Biochemist: What surface of the target does the binder cover?

Structural biologist: A mostly helical face that mixes acidic and nonpolar side chains. The target is a Nitrosopumilus output domain-containing protein from unclassified Nitrososphaerota, and the binder is an antibody Fv. All structures and binding effects here are computed, not measured, and may be mistaken.

Biochemist: The target sequence is: MRDKDNLFGTLVSLAIEQTLIDFNPAVLDKVATRLYEKYQCKIEDCYRHPDYLSDVLKHLFGNSYNSILASIRAKLDEFSYQEPISKFLGDLEK

The starting binder is: VH: QVQLVESGPALVKPTQTLTLTCSFSGFSLDASLMGISWIRQPPGKALEWLALIERDDDKHYSSSLKTRLTISKDTSKSQVVLTMTNMDPVDTATYYCARDYISLLRKSTGFYLWGRGTLVTVSS VL: QPVLTQPPSASGTPGQRVTISCSGSSSNIGSRGVSWYQQVPGTAPKLLIYGNNKRPSGVPDRFSGSKSATSASLAISGLQSEDEADYYCAASDGSSLRTVVFGGGTKLTVL

This is the structural model for those sequences.
Amino acid sequence: MRDKDNLFGTLVSLAIEQTLIDFNPAVLDKVATRLYEKYQCKIEDCYRHPDYLSDVLKHLFGNSYNSILASIRAKLDEFSYQEPISKFLGDLEK
Amino acid sequence: QVQLVESGPALVKPTQTLTLTCSFSGFSLDASLMGISWIRQPPGKALEWLALIERDDDKHYSSSLKTRLTISKDTSKSQVVLTMTNMDPVDTATYYCARDYISLLRKSTGFYLWGRGTLVTVSS
Amino acid sequence: QPVLTQPPSASGTPGQRVTISCSGSSSNIGSRGVSWYQQVPGTAPKLLIYGNNKRPSGVPDRFSGSKSATSASLAISGLQSEDEADYYCAASDGSSLRTVVFGGGTKLTVL
């Protein structure tokens, strides 16, 4: 049995990290640290916890929050017809 | 605030072992894929990468110096330690620690945050 | 000899555009993203460009990077006196993204 859940988690983790690096590498550190301090959550776990990521992004980015979400969506766009990815994006964007 | 601070400065005699500590704050080494590298710069010369330690204790060394270098971390103290054996006057340099990121998609790395550097002088 | 070759010096006058080249090989620049660092004398290096042409937040857009084949270029438009510094290119080399090599550096003088 192929572990498709692990595959989608890896794709999401990569999209988050690459989005934040593209924005500003220091921002990846801020997001990762806040997730870890508040939720004991690593970026690789955010596929299962889009609400934790959403909370942290809203706190750190304020007005820029929607542009970060749009960039994450853009990096996952070719996989977004897969239900696990579209569900993650929908939950993240709430 | 996100910071890195190198120990020292240091005066070391030829053949002795150098130990440098990078103390960091404002991030957790285990929370992301980014690591901490050591880079040195002899006076008036180019930068030279030495070593990297990443999450999960992954370690990487300059191929020309790997037999002389050991890098380690102590997450509870927020420290990374570089040890370099058999020091020689040509090893006199400013030593930096830096926050090291990897972009897998772009196949690139970068040192986006640097310590202030510490001078290590090797003389008898 | 540094693995990446830069001219040892460059110069320009305020308001001009200056370019600094960085020559490598297929084992580094040809297959890997290039980063650029500014070092004001007496201070630590600062990241200017990563992934060939990306600027981190806080770096003015008058700094730009490009790559063609095994060479990279840093361009500084609207040159200012505070741009007087040493500039280094870097890329990973060989089989690992972790093993970084630097250029020899270019001293930029603003006339």

Numbering runs sequentially along each chain, and residues without a VH or VL label belong to the target. Where does the binder sit?

Structural biologist: VH CDR-H1 and CDR-H3 cover the stretch from E17 to Y36, CDR-H2 reaches E44, and the VL framework meets I21, D22 and P25.

Biochemist: Take VH S to A at position 32, R to S at 99 and L to F at 105. Does this variant weaken or strengthen the association?

Structural biologist: It weakens it sharply in the prediction, leaving no reliable pose. In the parent sequence, VH S32 grazes D29 and A32, VH R99 forms a salt bridge with D29, and VH L105 rests on Q18. Serine cannot replace that charge, but the three effects can't be separated.

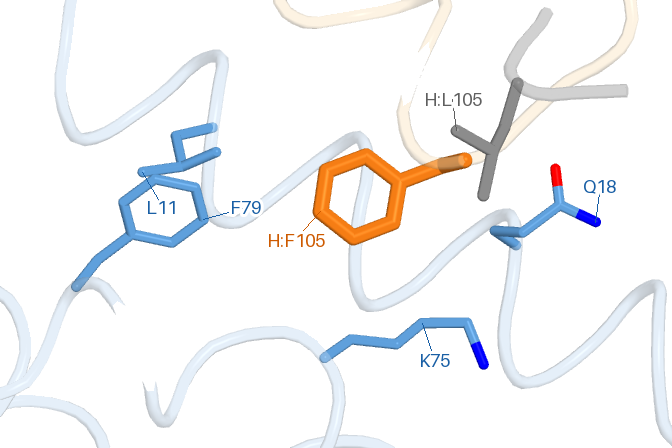
VH L to F at position 105 near target L11, Q18, K75 and F79, with the old side chain gray, the new one orange and target residues blue. In every panel, a dashed line is a polar contact in that particular model; a bond that most other predictions lack is treated as absent in the text.

Biochemist: Would VH L to G at position 33, R to Y at 106 and G to L at 110 be a gain or a loss?

Structural biologist: A large predicted loss, with no dependable placement. VH L33 lies against E17 and VH R106 pairs with D22, while VH G110 has no steady contact. Removing both a packing side chain and a salt bridge plausibly contributes.

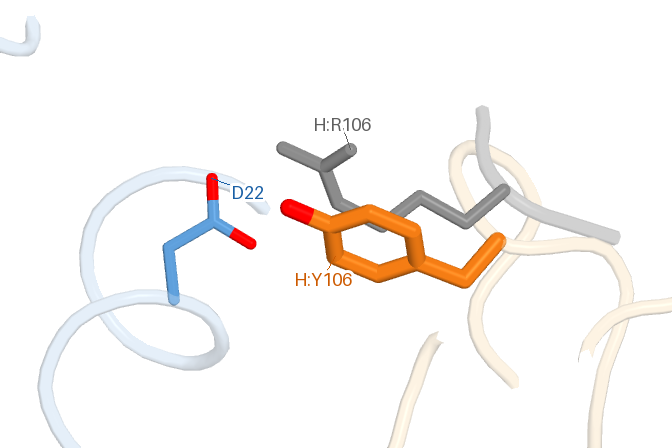
VH R to Y at position 106, overlaid on the parent pose beside target D22.

Biochemist: Do VH S to A at position 28, L to I at 33 and Y to Q at 112 make it bind better?

Structural biologist: No, it is predicted to bind far worse, and its pose is uncertain. VH S28 only brushes T33 and Y36, and VH L33 meets E17. VH Y112 in CDR-H3 covers P25, A26 and D29 and hydrogen bonds to D29. Glutamine lacks that broad ring, making it a suspect, though it isn't tested alone.

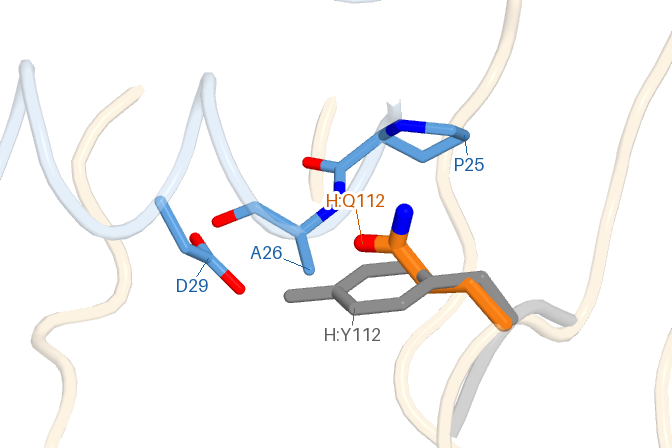
VH Y to Q at position 112, overlaid on the parent pose with target P25, A26 and D29.

Biochemist: With VH D to N at position 30, Y to F at 101 and Y to S at 112, is it stronger or weaker than the parent sequence?

Structural biologist: Much weaker, as modelled, with no trustworthy pose. VH D30 skims K42, and VH Y101 lies over I21 and P25. Both tyrosines flank P25, and aromatic rings stack well on proline, so altering them together may undermine that patch.

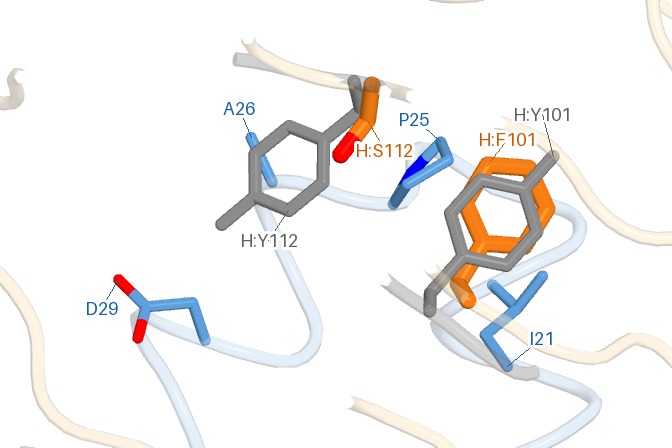
VH Y to F at position 101 and Y to S at 112, with target I21, P25, A26 and D29.

Biochemist: Is binding preserved with VH L to I at position 104, VL Y to L at 50 and VL R to Q at 55?

Structural biologist: Preserved and improved, by prediction, so this becomes the parent sequence. VH L104 hardly reaches L14 and Q18, whereas isoleucine settles against L14. VL L50 keeps the P25 contact but gives up the tyrosine's packing against I21 and its hydrogen bonding to the I21 and D22 backbone. VL position 55 has no steady contact either way. Elsewhere, VH S103 gains I21, VH L105 gains L14 and VL P56 gains N24. Better nonpolar packing may explain it, but no single change can take the credit.

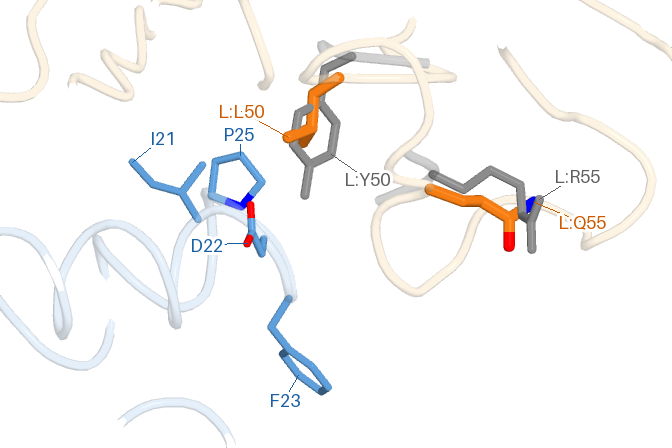
VL Y to L at position 50 and R to Q at 55, with target I21, D22, F23 and P25.

Biochemist: Does VH L to F at position 105, now alone, weaken or strengthen the association?

Structural biologist: It greatly weakens the predicted association, and no clear pose emerges. VH L105 in CDR-H3 fits against L14 and Q18. Phenylalanine is also nonpolar, so its larger, rigid shape is the likely problem.

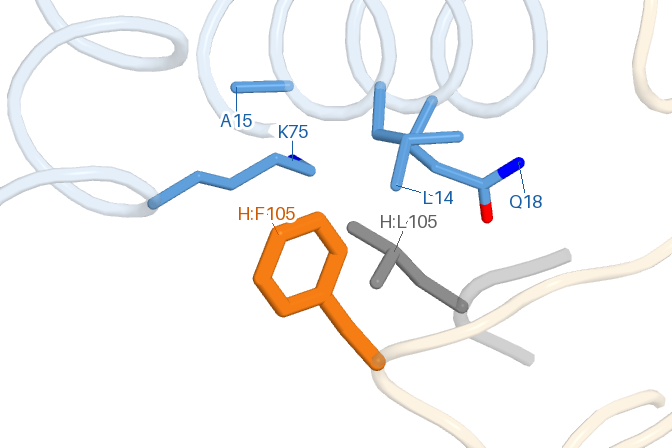
VH L to F at position 105, with target L14, A15, Q18 and K75.

Biochemist: Would VH L to Q at position 105 be a gain or a loss?

Structural biologist: A computed loss. The binder adopts a different pose, with the glutamine against E17 instead of L14 and Q18. Together with phenylalanine, this suggests the spot prefers something both nonpolar and leucine-sized.

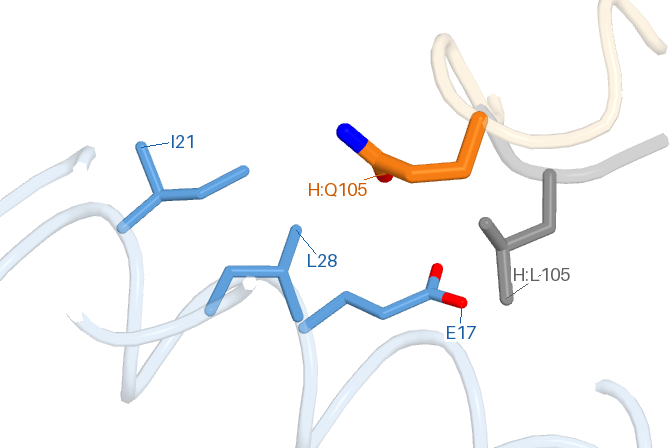
VH L to Q at position 105, with the parent overlaid on the new pose near target E17, I21 and L28.

Biochemist: Do VH A to V at position 31, VH L to G at 33 and VL L to Y at 50 improve binding?

Structural biologist: No, predicted binding falls steeply, without a credible pose. VH A31 sits against A32 and Y36, VH L33 now just grazes E17, and VL L50 touches P25. The starting binder docks with that VL tyrosine, so crowding by valine or a glycine-loosened CDR-H1 seems likelier, though unproven.

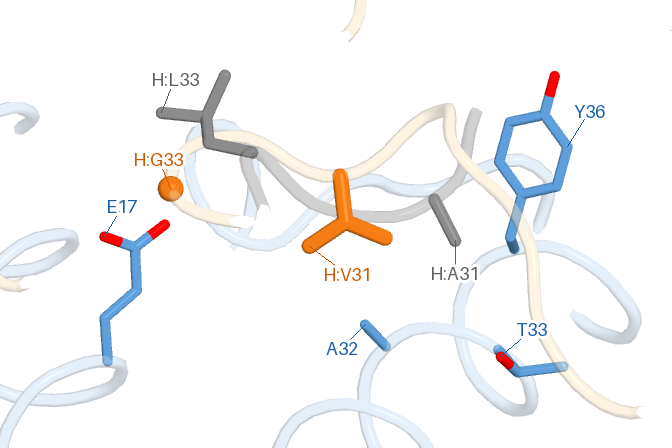
VH A to V at position 31 and L to G at 33, overlaid on the parent pose with target E17, A32, T33 and Y36.

Biochemist: Is VH Y to F at position 101 by itself stronger or weaker than the parent sequence?

Structural biologist: Weaker, in the model. The pose changes, and the ring leaves I21 and P25 for T10 and L14. Only a hydroxyl is removed, and it shows no hydrogen bond to the target, so the contacts don't explain why it matters.

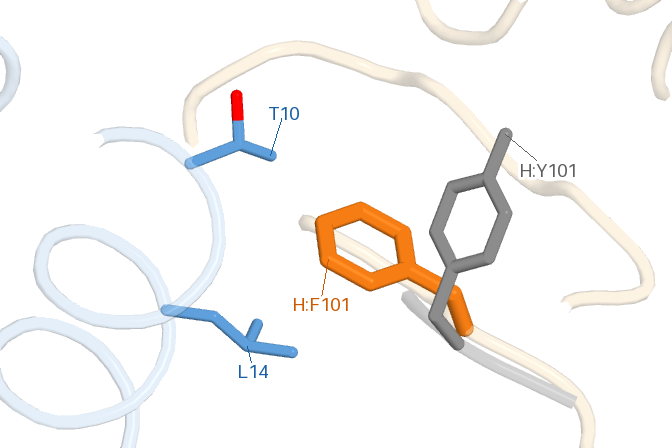
VH Y to F at position 101, with the parent overlaid on the new pose near target T10 and L14.

Biochemist: Is binding preserved with VH M to N at position 34?

Structural biologist: No, it is predicted to be heavily reduced, with no settled pose. VH M34 in CDR-H1 lies against L28 and D29. Asparagine is shorter and polar, and probably can't cover the leucine as a flexible methionine does.

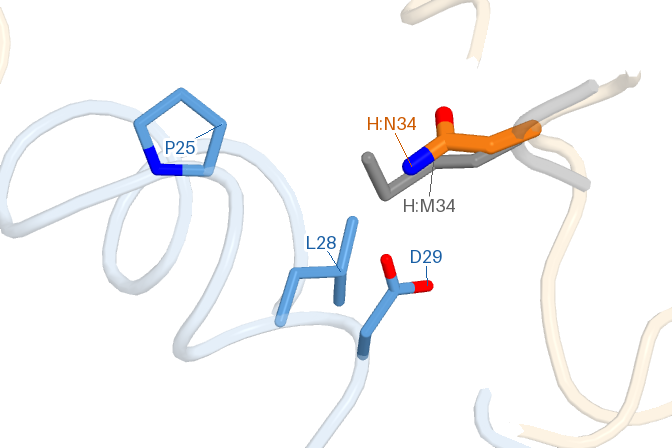
VH M to N at position 34, with target P25, L28 and D29.

Biochemist: Do VH F to N at position 27, R to Y at 55 and Y to H at 101 weaken or strengthen the association?

Structural biologist: They weaken it severely in the calculation, and the placement becomes unreliable. VH F27 leans on D29, VH Y101 covers I21 and P25, and VH R55 forms a salt bridge with E44. Tyrosine would ease the arginine's repulsion from nearby K42 but forfeit that bridge. Any of the three could be responsible.

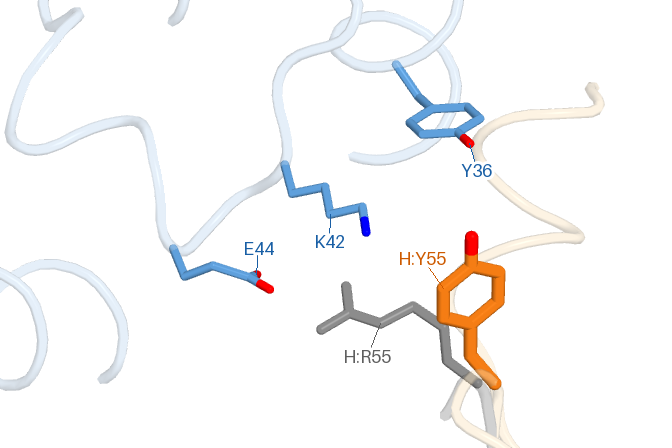
VH R to Y at position 55, overlaid on the parent pose with target Y36, K42 and E44.

Biochemist: Would VH M to E at position 34, Y to F at 101 and S to F at 103 be a gain or a loss?

Structural biologist: A heavy predicted loss, with no convincing pose. Glutamate would put a negative charge where VH M34 meets L28 and the acidic D29. Phenylalanine can't reproduce the VH S103 hydrogen bond to Q18, and the VH Y101 change is already unfavorable alone.

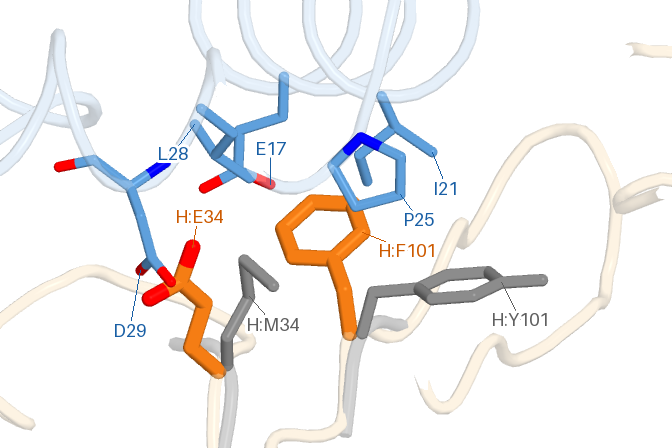
VH Y to F at position 101 and M to E at 34, overlaid on the parent pose with target E17, I21, P25, L28 and D29.

Biochemist: Does VH S to N at position 103 make it bind better?

Structural biologist: No, modelled binding is far worse. The serine hydrogen bonds to Q18 and nestles against I21, while asparagine only brushes Q18. VH I104 also loses L14, and VH R106 moves away from Q18 and the like-charged K75. Even a modestly larger side chain seems to displace this part of CDR-H3.

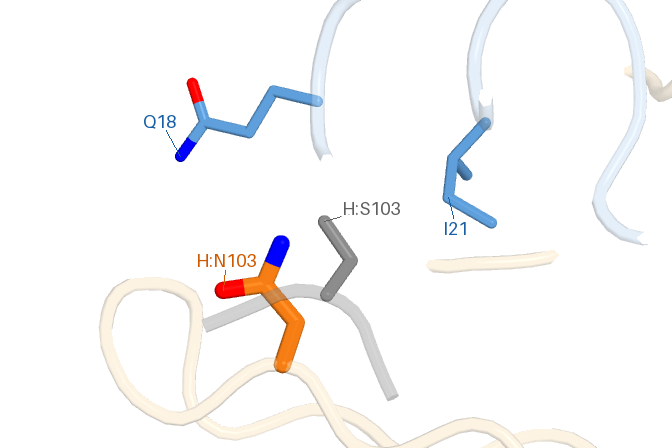
VH S to N at position 103, with target Q18 and I21.

Biochemist: With VH R to L at position 99, Y to F at 101 and Y to T at 112, is it stronger or weaker than the parent sequence?

Structural biologist: Far weaker by prediction, and it can't be placed with confidence. D29 would lose both its salt bridge to VH R99 and its hydrogen bond to VH Y112, while both rings around P25 are altered. Their separate shares are unknown.

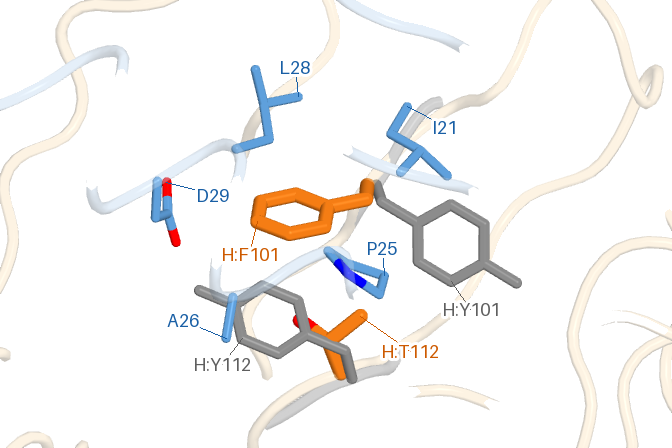
VH Y to F at position 101 and Y to T at 112, overlaid on the parent pose with target I21, P25, A26, L28 and D29.

Biochemist: Is binding preserved with VH D to G at position 30?

Structural biologist: Preserved and improved in the prediction, and the change is kept. The aspartate rests on Y36, whereas glycine lightly touches E17, A32 and I43. VH L33 regains its packing against E17, although VH A31 loses Y36, VH S103 loses I21 and VH I104 loses L14. Glycine may let CDR-H1 reseat, and it removes a negative charge near an acidic surface.

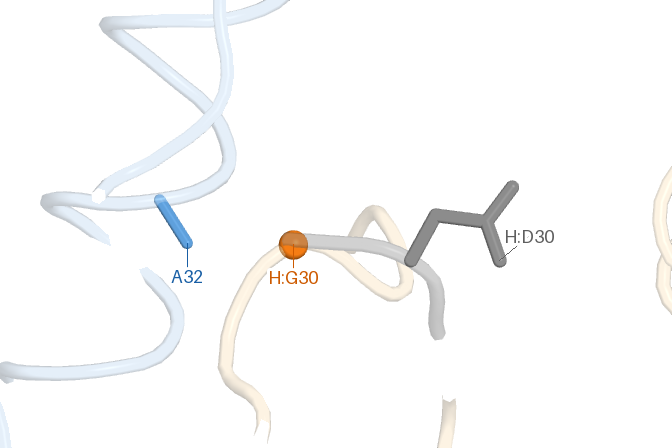
VH D to G at position 30, with the parent overlaid on the new pose near target A32.

Biochemist: Which design is best overall?

Structural biologist: That one, carrying VH G30 and I104 with VL L50 and Q55. It is predicted to bind far better than the start, with moderate confidence in the interface.

Its sequence is: VH: QVQLVESGPALVKPTQTLTLTCSFSGFSLGASLMGISWIRQPPGKALEWLALIERDDDKHYSSSLKTRLTISKDTSKSQVVLTMTNMDPVDTATYYCARDYISILRKSTGFYLWGRGTLVTVSS VL: QPVLTQPPSASGTPGQRVTISCSGSSSNIGSRGVSWYQQVPGTAPKLLILGNNKQPSGVPDRFSGSKSATSASLAISGLQSEDEADYYCAASDGSSLRTVVFGGGTKLTVL

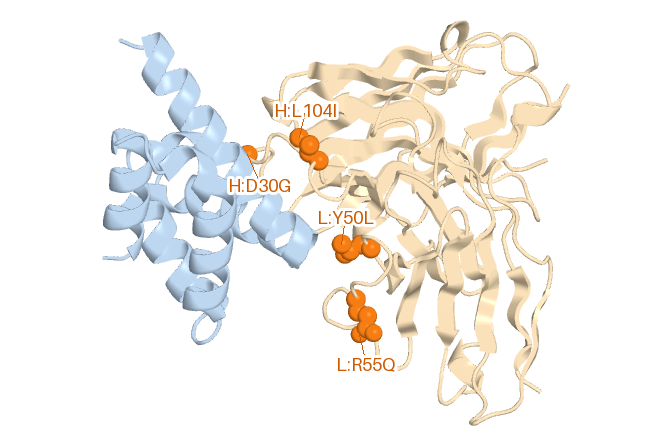
The final complex, with the target pale blue, the binder pale orange and side chains that differ from the start as orange spheres.

Biochemist: So what does this target want from a binder?

Structural biologist: The predictions favor positive charges facing its acids: VH R99 at D29, VH R106 at D22 and VH R55 at E44. They favor VH Y101, VH Y112 and VL L50 around P25, and VH L33 along L14, E17 and Q18. Of these, only VH Y101 is tested alone.

Single changes also support a flexible, nonpolar VH M34 over L28, leucine at VH 105, glycine at VH 30 and a small serine at VH 103. In the final model that serine hydrogen bonds to D22, while the neighboring CDR-H3 backbone bonds to Q18.

They disfavor extra bulk at VH 103 or 105, polar replacements at VH 34 or 105, and removing the hydroxyl at VH 101. Every variant that strips a salt-bridging arginine or VH Y112 also fares badly, though always alongside other changes.